# Side-chain substitutions in a minibinder against a polyketide cyclase/dehydrase protein

The site poses a mixed chemical problem. Its strands, loops and helices present leucines, valines and aromatic rings interspersed with arginines and an aspartate, so a binder has to cover nonpolar surface without burying unpaired charges. The target is a polyketide cyclase/dehydrase and lipid transport protein, possibly a single domain of it.

Target sequence: MSTDPVARLRVMAAGLGAALYAEERIALPYEQVWAVASDLSGELPYLIPLLREFRVPPGDSDRKTALAVGPLGTRDTFEVRLAPGWCLMQSGLVVGGMAAVREGDGTRFAMLGTTRPFALRPVQRAYTTLLGRRRARAFVRAVEQRARLRPPAD

Starting binder, with 64 residues and three helices: MSDVEAIEEFLEEEIEILEKIKKENPDDEEIVREVEIVVKALRKIIEDARNGKNLRKYFLIFIV

Modelled complex:
């Protein structure tokens, strides 16, 4: 019956042992929240502190190759799957994801972020152990803040 | 704000949080050791940024 993308992301995060995971209610309508999350080129640089640009090619494909640009010329390429309430972004180094579902007059929103196992370094493991929950929650708060700035649909 | 300034600002805030965690948990040997490792690594990134070094190997920290 129900295809709950947030539950799907939660299971995926558990299976990956994701270093970053947060799942929270945002007291804004689903359409407003997902408009922010799904506008990858326009919003990800506001949601991820040091991401300068996320270039997604134009077109209607639900599967795209994107270029992530960080500071001082740093770059990586992501394979992106984007569907209503579901986004998965993967590079050779990182798996990131977002999901959203309507919950009453609000939204249940989740995110995950983790390194692929062969890319994991002890320093990065310690970093995510100490700060990962804080980073994940900050991302969700950033989505909420950006959503509040958008004009309402119509 | 320049890229170097943005990296400095972000990482210095993270270092402050980490140092507070260490200060609040002085008897937890694993936490203290992990904080010291990470703080050292973050300070190295700041120094490399100031010195114009290639930061490609640090990209994961910037986007995760």
């Amino acid at each position: 019956m129900s295809t709950d993308p947030v539950a799907r992301l939660r299971v995926m995060a558990a299976g990956l042992g994701a270093a970053l995971y947060a799942e929270e209610r945002i007291a804004l309508p689903y359409e407003q929240v997902w408009a922010v999350a799904s506008d990858l080129s326009g919003e990800l640089p506001y949601l991820i502190p040091l991401l300068r640009e996320f270039r997604v090619p134009p077109g209607d494909s639900d599967r795209k190759t994107a270029l992530a640009v960080g500071p001082l010329g740093t770059r990586d390429t992501f394979e992106v799957r984007l569907a209503p309430g579901w986004c998965l972004m993967q590079s050779g180094l990182v798996v990131g994801g977002m999901a959203a579902v309507r919950e009453g007059d609000g939204t249940r929103f989740a995110m995950l972020g983790t390194t692929r196992p062969f890319a994991l370094r002890p320093v990065q493991r310690a970093y995510t152990t100490l700060l990962g929950r804080r980073r994940a929650r900050a991302f969700v708060r950033a989505v909420e803040q950006r959503a509040r700035l958008r004009p309402p649909a119509d | 704000m320049s890229d170097v300034e943005a990296i400095e600002e972000f990482l210095e805030e993270e270092i402050e949080i980490l140092e507070k965690i260490k200060k609040e948990n002085p008897d937890d040997e694993e936490i203290v050791r992990e904080v010291e490792i990470v703080v050292k690594a973050l300070r190295k990134i700041i120094e490399d940024a100031r010195n114009g070094k290639n930061l490609r190997k640090y990209f994961l920290i910037f986007i995760v």

All structures and binding outcomes here come from computation, and none is measured. Each mutant is built from and compared with the baseline, the best design up to that point.

## Leu18 to Met, Ile21 to Met and Ile61 to Thr

This combination is computed to be unfavorable. In the binder's first helix, Met18 keeps leucine's contacts with target Leu130 and Leu131, and Met21 reaches Leu130 more fully than isoleucine does. In the third helix, Thr61 gives up a faint contact with target Arg135. The contacts do not explain the loss, and the baseline stays.

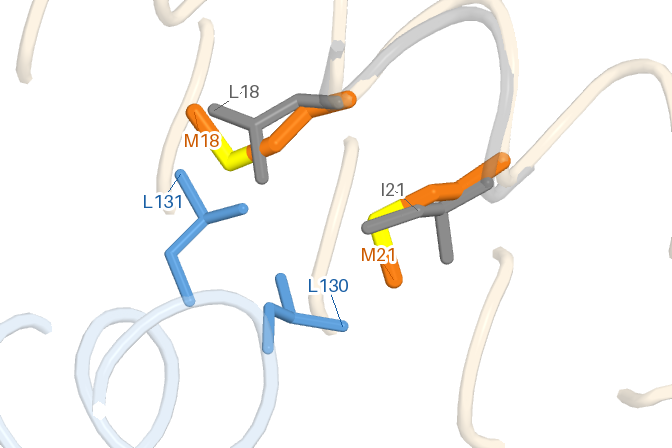
Leu18 to Met and Ile21 to Met beside target Leu130 and Leu131, with old side chains gray, new ones orange and target residues blue. Dashes in these pictures mark polar contacts in a single prediction; the discussion ignores those that don't recur across predictions.

## Ala6 to Asp

The substitution is computed to be neutral. Ala6, in the first helix, only grazes target Leu50 and Arg52, while Asp6 forms a salt bridge with Arg52. Binder Asp3 already pairs with that arginine, so another acid may add little. Alanine is retained.

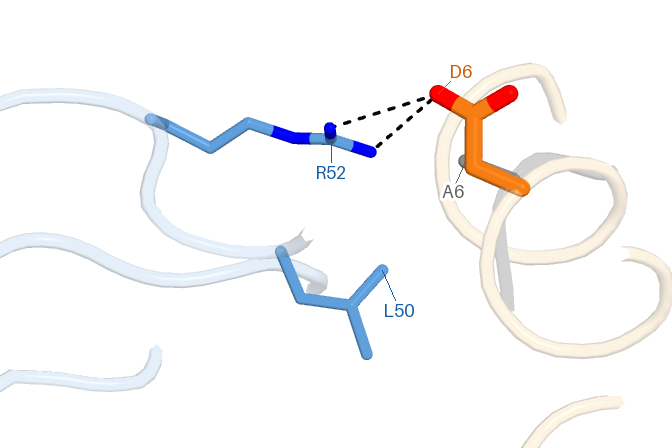
Ala6 to Asp near target Leu50 and Arg52.

## Leu18 to Tyr

Tyrosine here is computed to be strongly unfavorable. Leu18 rests against target Leu130 and Leu131, whereas the mutant cannot be placed on the target with any confidence. A rigid ring with a polar tip plausibly fits badly against these leucines, though no reliable contacts confirm it. Leucine stays.

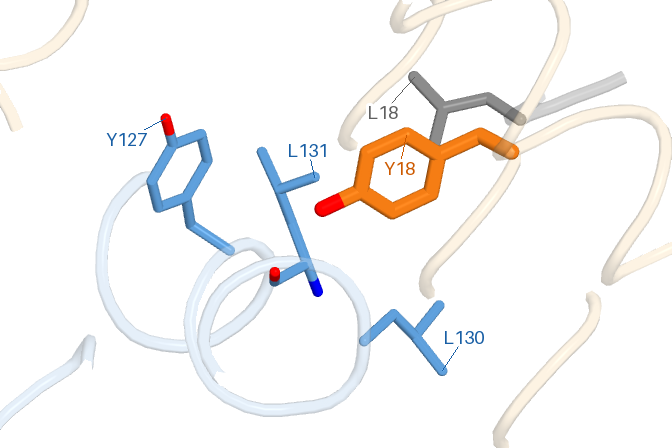
Leu18 to Tyr with target Tyr127, Leu130 and Leu131.

## Asp3 to Tyr and Ala6 to Val

Together these are computed to be unfavorable and are dropped. Asp3, at the start of the first helix, forms a salt bridge with target Arg52 and a hydrogen bond to the Leu72 backbone. Tyr3 lies against Arg52 and Pro71 but makes neither bond, and Val6 only brushes target Leu50. The lost polar anchor is the likely cost, although it is not isolated.

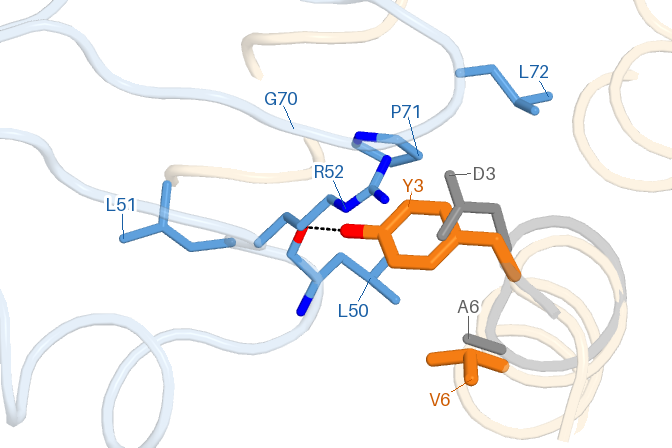
Asp3 to Tyr and Ala6 to Val near target Leu50, Arg52, Pro71 and Leu72.

## Ile17 to Tyr

This substitution is computed to be favorable. Ile17, in the first helix, contacts only target Arg134, while Tyr17 spans both Arg134 and Leu131. An aromatic face can lie along an arginine and cover a neighboring leucine, which probably explains the gain. Binder Glu14 also trades its hydrogen bond to target Tyr127 for a salt bridge with Arg135. Tyr17 enters the baseline.

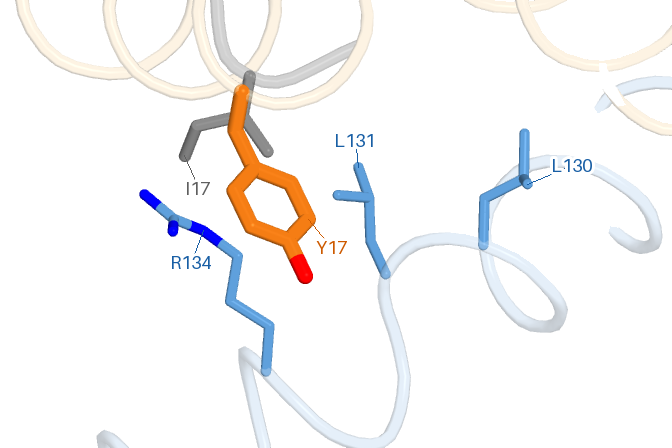
Ile17 to Tyr beside target Leu130, Leu131 and Arg134.

## Leu42 to Glu

The computed effect is neither favorable nor unfavorable. Leu42, in the second helix, leans on target Tyr127, and Glu42 is only marginally in touch with Tyr127 and Leu131. A new backbone hydrogen bond from binder Ile61 to target Arg135 may help offset the weaker packing. The baseline keeps leucine.

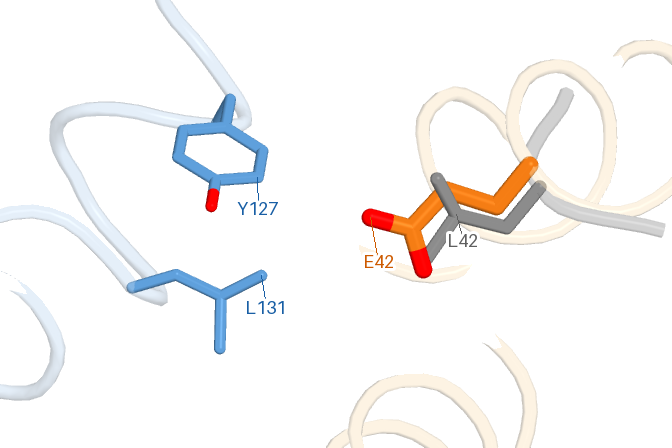
Leu42 to Glu near target Tyr127 and Leu131.

## Glu34 to Leu and Phe59 to Trp

The pair is computed to be favorable, and both are carried forward. In the third helix, Trp59 keeps phenylalanine's contacts with target Ala68, Thr74 and Asp76, loses Arg75, and adds a hydrogen bond to Asp76, which its indole NH can donate. In the second helix, Leu34 loses target Ala126 but replaces an acid beside Leu130 with a better-matched nonpolar group. Either change could be responsible.

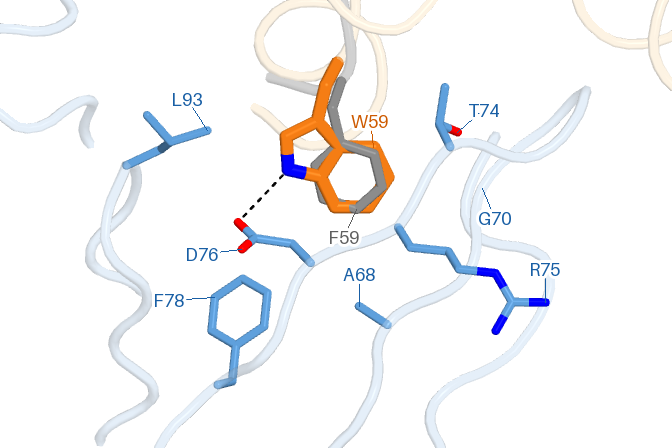
Phe59 to Trp among target Ala68, Thr74, Arg75 and Asp76.

## Ala6 to Pro, Tyr17 to Arg and Leu18 to Phe

This mutant is computed to be strongly unfavorable. Arg17 puts a positive charge near target Arg134, where tyrosine lay flush, and binder Glu14 loses its salt bridge to that residue. Pro6 has little target contact and may distort the first helix. Phe18 adds target Tyr127 to its leucine contacts, but could also crowd them. The causes cannot be separated, and none of the three is kept.

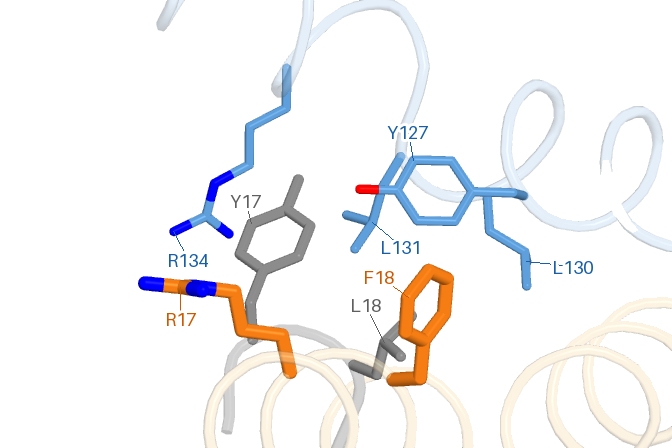
Tyr17 to Arg and Leu18 to Phe against target Tyr127, Leu130, Leu131 and Arg134.

## Ala6 to Glu, Trp59 to Phe and Ile61 to Gly

The result is computed to be unfavorable, leaving the baseline unchanged. Glu6 pairs with target Arg52, but Phe59 cannot keep the hydrogen bond to Asp76. Gly61 exchanges side-chain contact with target Tyr127 for a backbone hydrogen bond with Leu51. Glycine may also loosen the third helix, and because the binder shifts on the target, blame is hard to assign.

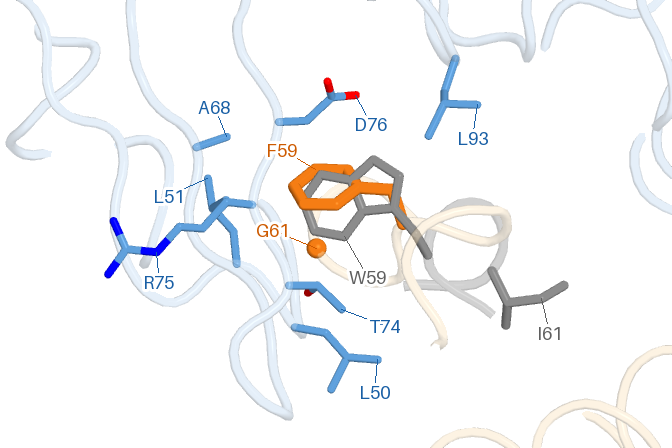
Trp59 to Phe and Ile61 to Gly with target Leu51, Ala68, Thr74 and Asp76.

## Leu60 to Phe

The change is computed to be roughly neutral. Leu60, in the third helix, touches target Leu93, Thr115 and Ala119, while Phe60 keeps Thr115 and otherwise moves to Thr114, Gln124 and Thr128. The ring seems to swap one patch for another of similar value, and the baseline stands.

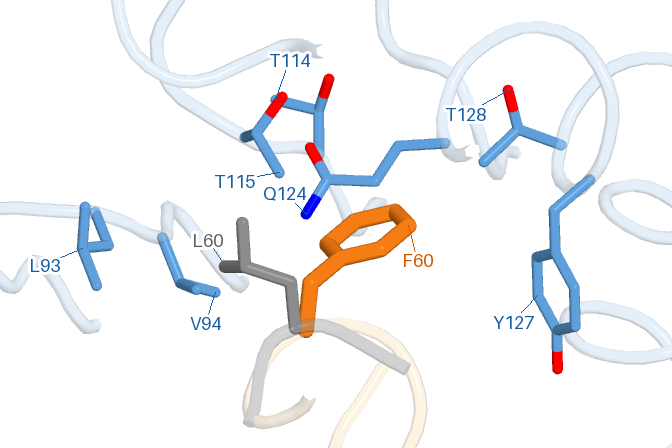
Leu60 to Phe among target Leu93, Thr114, Thr115, Gln124 and Thr128.

## Arg56 to Val and Ile63 to Phe

These substitutions are computed to be unfavorable and are set aside. Position 56 in the third helix stays at the fringe of target Thr74. Near the binder's end, Phe63 leaves target Val94 for Ile48, Leu51, Ala68 and Phe78, while binder Val64 also loses Val94 and Leu60 loses Leu93. The ring may gain contacts by displacing its neighbors, though removing the arginine could matter too.

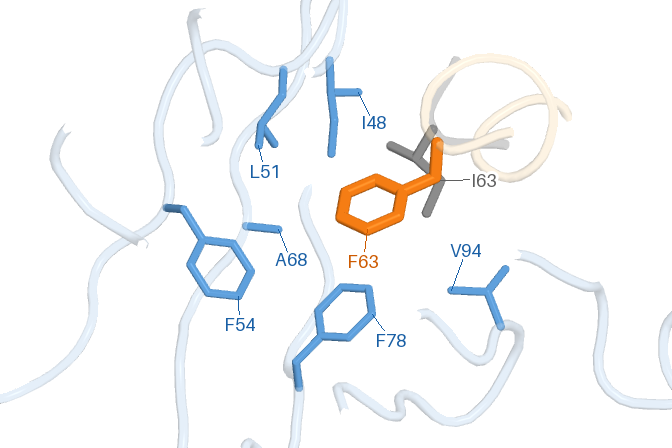
Ile63 to Phe among target Ile48, Leu51, Ala68, Phe78 and Val94.

## Ile61 to Phe and Ile63 to Phe

The double substitution is computed to be unfavorable. Phe61 keeps target Tyr127 and adds Gln124, while Phe63 trades Val94 for Leu51. Phe63 is shared with the previous mutant, which makes it the likelier liability without proving it. The baseline is unchanged.

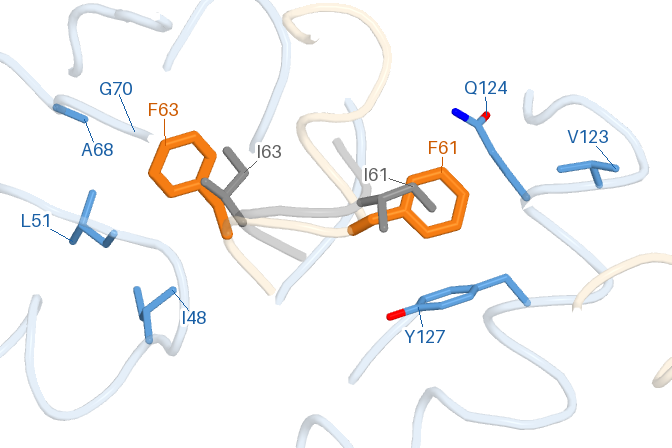
Ile61 to Phe and Ile63 to Phe with target Leu51, Gln124 and Tyr127.

## Tyr17 to Asp and Ile63 to Phe

This pairing is computed to be strongly unfavorable and is discarded. Asp17 scarcely reaches target Leu131 and Arg134 and forms no salt bridge despite its complementary charge. Phe63 moves from target Val94 to Ala68. The drop exceeds those of the other Phe63 mutants, suggesting that position 17 needs surface coverage more than charge.

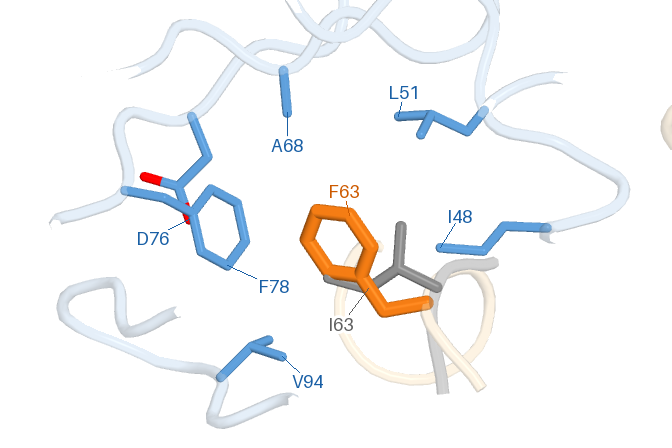
Ile63 to Phe near target Ala68, Phe78 and Val94.

## Ala41 to Phe, Leu60 to Phe and Ile61 to Phe

The three are computed to be favorable together and join the baseline. In the second helix, Phe41 sits against target Val123, which alanine hardly reaches. Phe60 keeps target Thr115 and trades Leu93 and Ala119 for Ala19, Leu120, Gln124 and Thr128. Phe61 adds target Gln124 to Tyr127 and makes a backbone hydrogen bond to Arg135. Since Phe60 alone is neutral, the gain presumably needs Phe41, Phe61 or the rings acting jointly along this target helix.

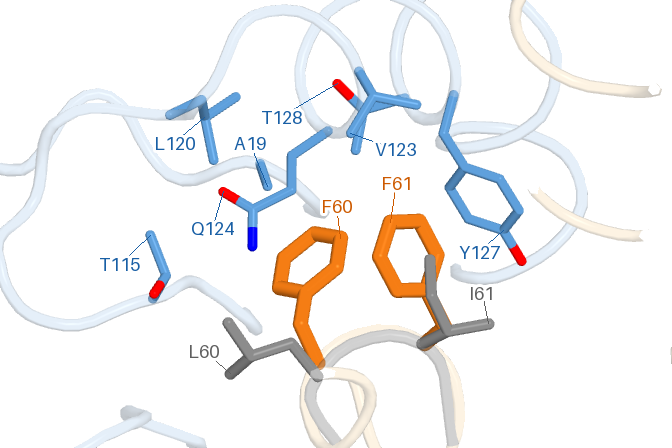
Leu60 to Phe and Ile61 to Phe with target Ala19, Thr115, Leu120, Gln124, Tyr127 and Thr128.

## Asp3 to Leu and Ile63 to Trp

The outcome is computed to be strongly unfavorable, and neither is kept. Leu3 still touches target Arg52, Pro71 and Leu72 but loses aspartate's salt bridge and hydrogen bond. Trp63 keeps target Phe78 and exchanges Ile48 for Val94. Both changes echo earlier losses, so a missing anchor and an oversized side chain may each contribute.

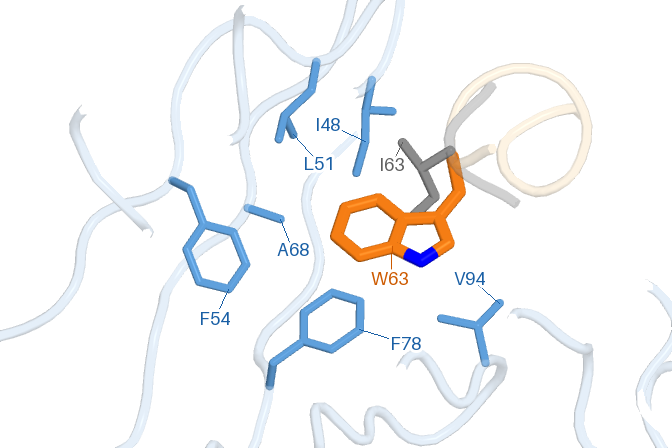
Ile63 to Trp among target Ile48, Phe78 and Val94.

## Ala6 to Lys, Phe10 to Thr and Val64 to Phe

Overall, the set is computed to be neutral. Lys6 brings like charge near target Arg52, and Thr10, in the first helix, holds Leu50 but loses Pro49 and Arg135. At the binder's tail, Phe64 adds contact with target Leu20 and a backbone hydrogen bond to Tyr127. Gains and losses may cancel, and the baseline stays.

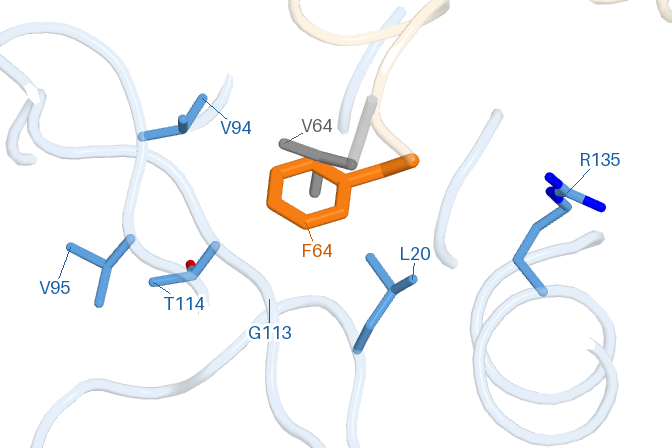
Val64 to Phe near target Leu20, Val94, Gly113, Thr114 and Arg135.

## Ile7 to Val, Phe10 to Pro and Leu55 to Val

This mutant is computed to be unfavorable and is not adopted. Val7 in the first helix and Val55 in a loop keep their respective contacts with target Pro71 and Leu72. Pro10 loses the ring's hold on target Pro49, Leu50 and Arg135 and makes no lasting contact. Proline may also disrupt the helix, making it the main suspect, though the shorter valines could contribute.

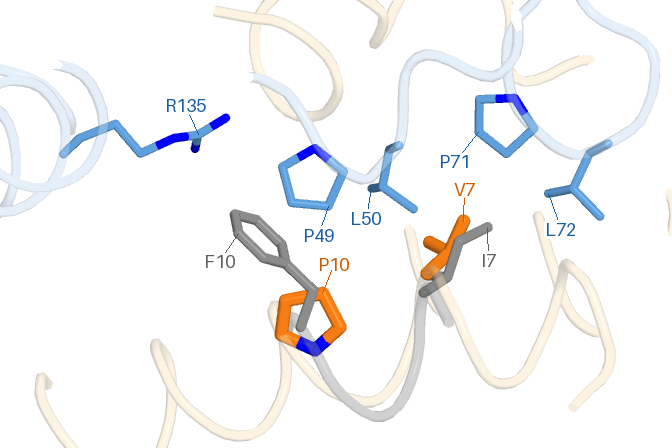
Ile7 to Val and Phe10 to Pro with target Pro49, Leu50, Pro71 and Arg135.

## The resulting design

The best design carries Ile17 to Tyr, Glu34 to Leu, Ala41 to Phe, Phe59 to Trp, Leu60 to Phe and Ile61 to Phe. It is computed to be far more favorable than the start, with a confidently predicted interface.

Final sequence: MSDVEAIEEFLEEEIEYLEKIKKENPDDEEIVRLVEIVVKFLRKIIEDARNGKNLRKYWFFFIV

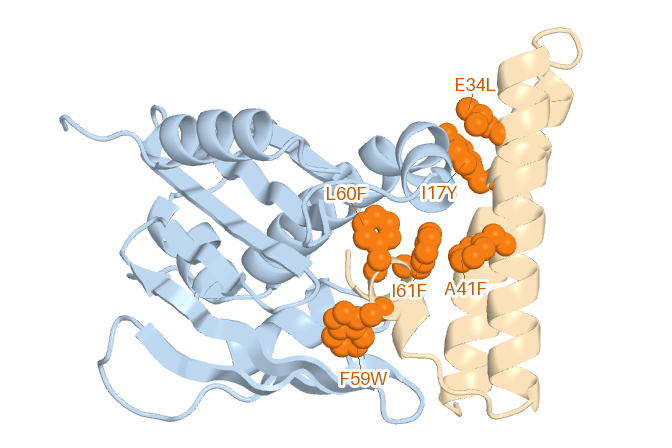
The whole final complex, with the target pale blue, the binder pale orange and side chains that differ from the start as orange spheres.

## What this target wants from a binder

The predictions favor broad nonpolar coverage of the target helix from Val123 to Arg135. An aromatic at binder position 17, across target Leu131 and Arg134, is the one gain isolated by a single substitution. Binder Leu18, Leu34, Val35 and Val38 surround target Leu130, while Phe41, Phe60 and Phe61, supported only as a group, cover Val123, Gln124, Tyr127 and Thr128.

On the target's strands and loops, the favored design places Trp59 where it can hydrogen bond to target Asp76, with binder Phe62 and Ile63 against nonpolar residues such as Leu50 and Ile48. It keeps an acid at position 3 for target Arg52 and the Leu72 backbone, and binder Glu13 and Glu14 pair with target Arg134 and Arg135. An extra salt bridge from position 6 brings no predicted benefit.

The predictions disfavor rings at binder positions 18 and 63, either charge at 17, loss of the acid at 3, proline in the first helix, and glycine or threonine at 61. Apart from Tyr18, these warnings come from combined substitutions and are correspondingly less certain.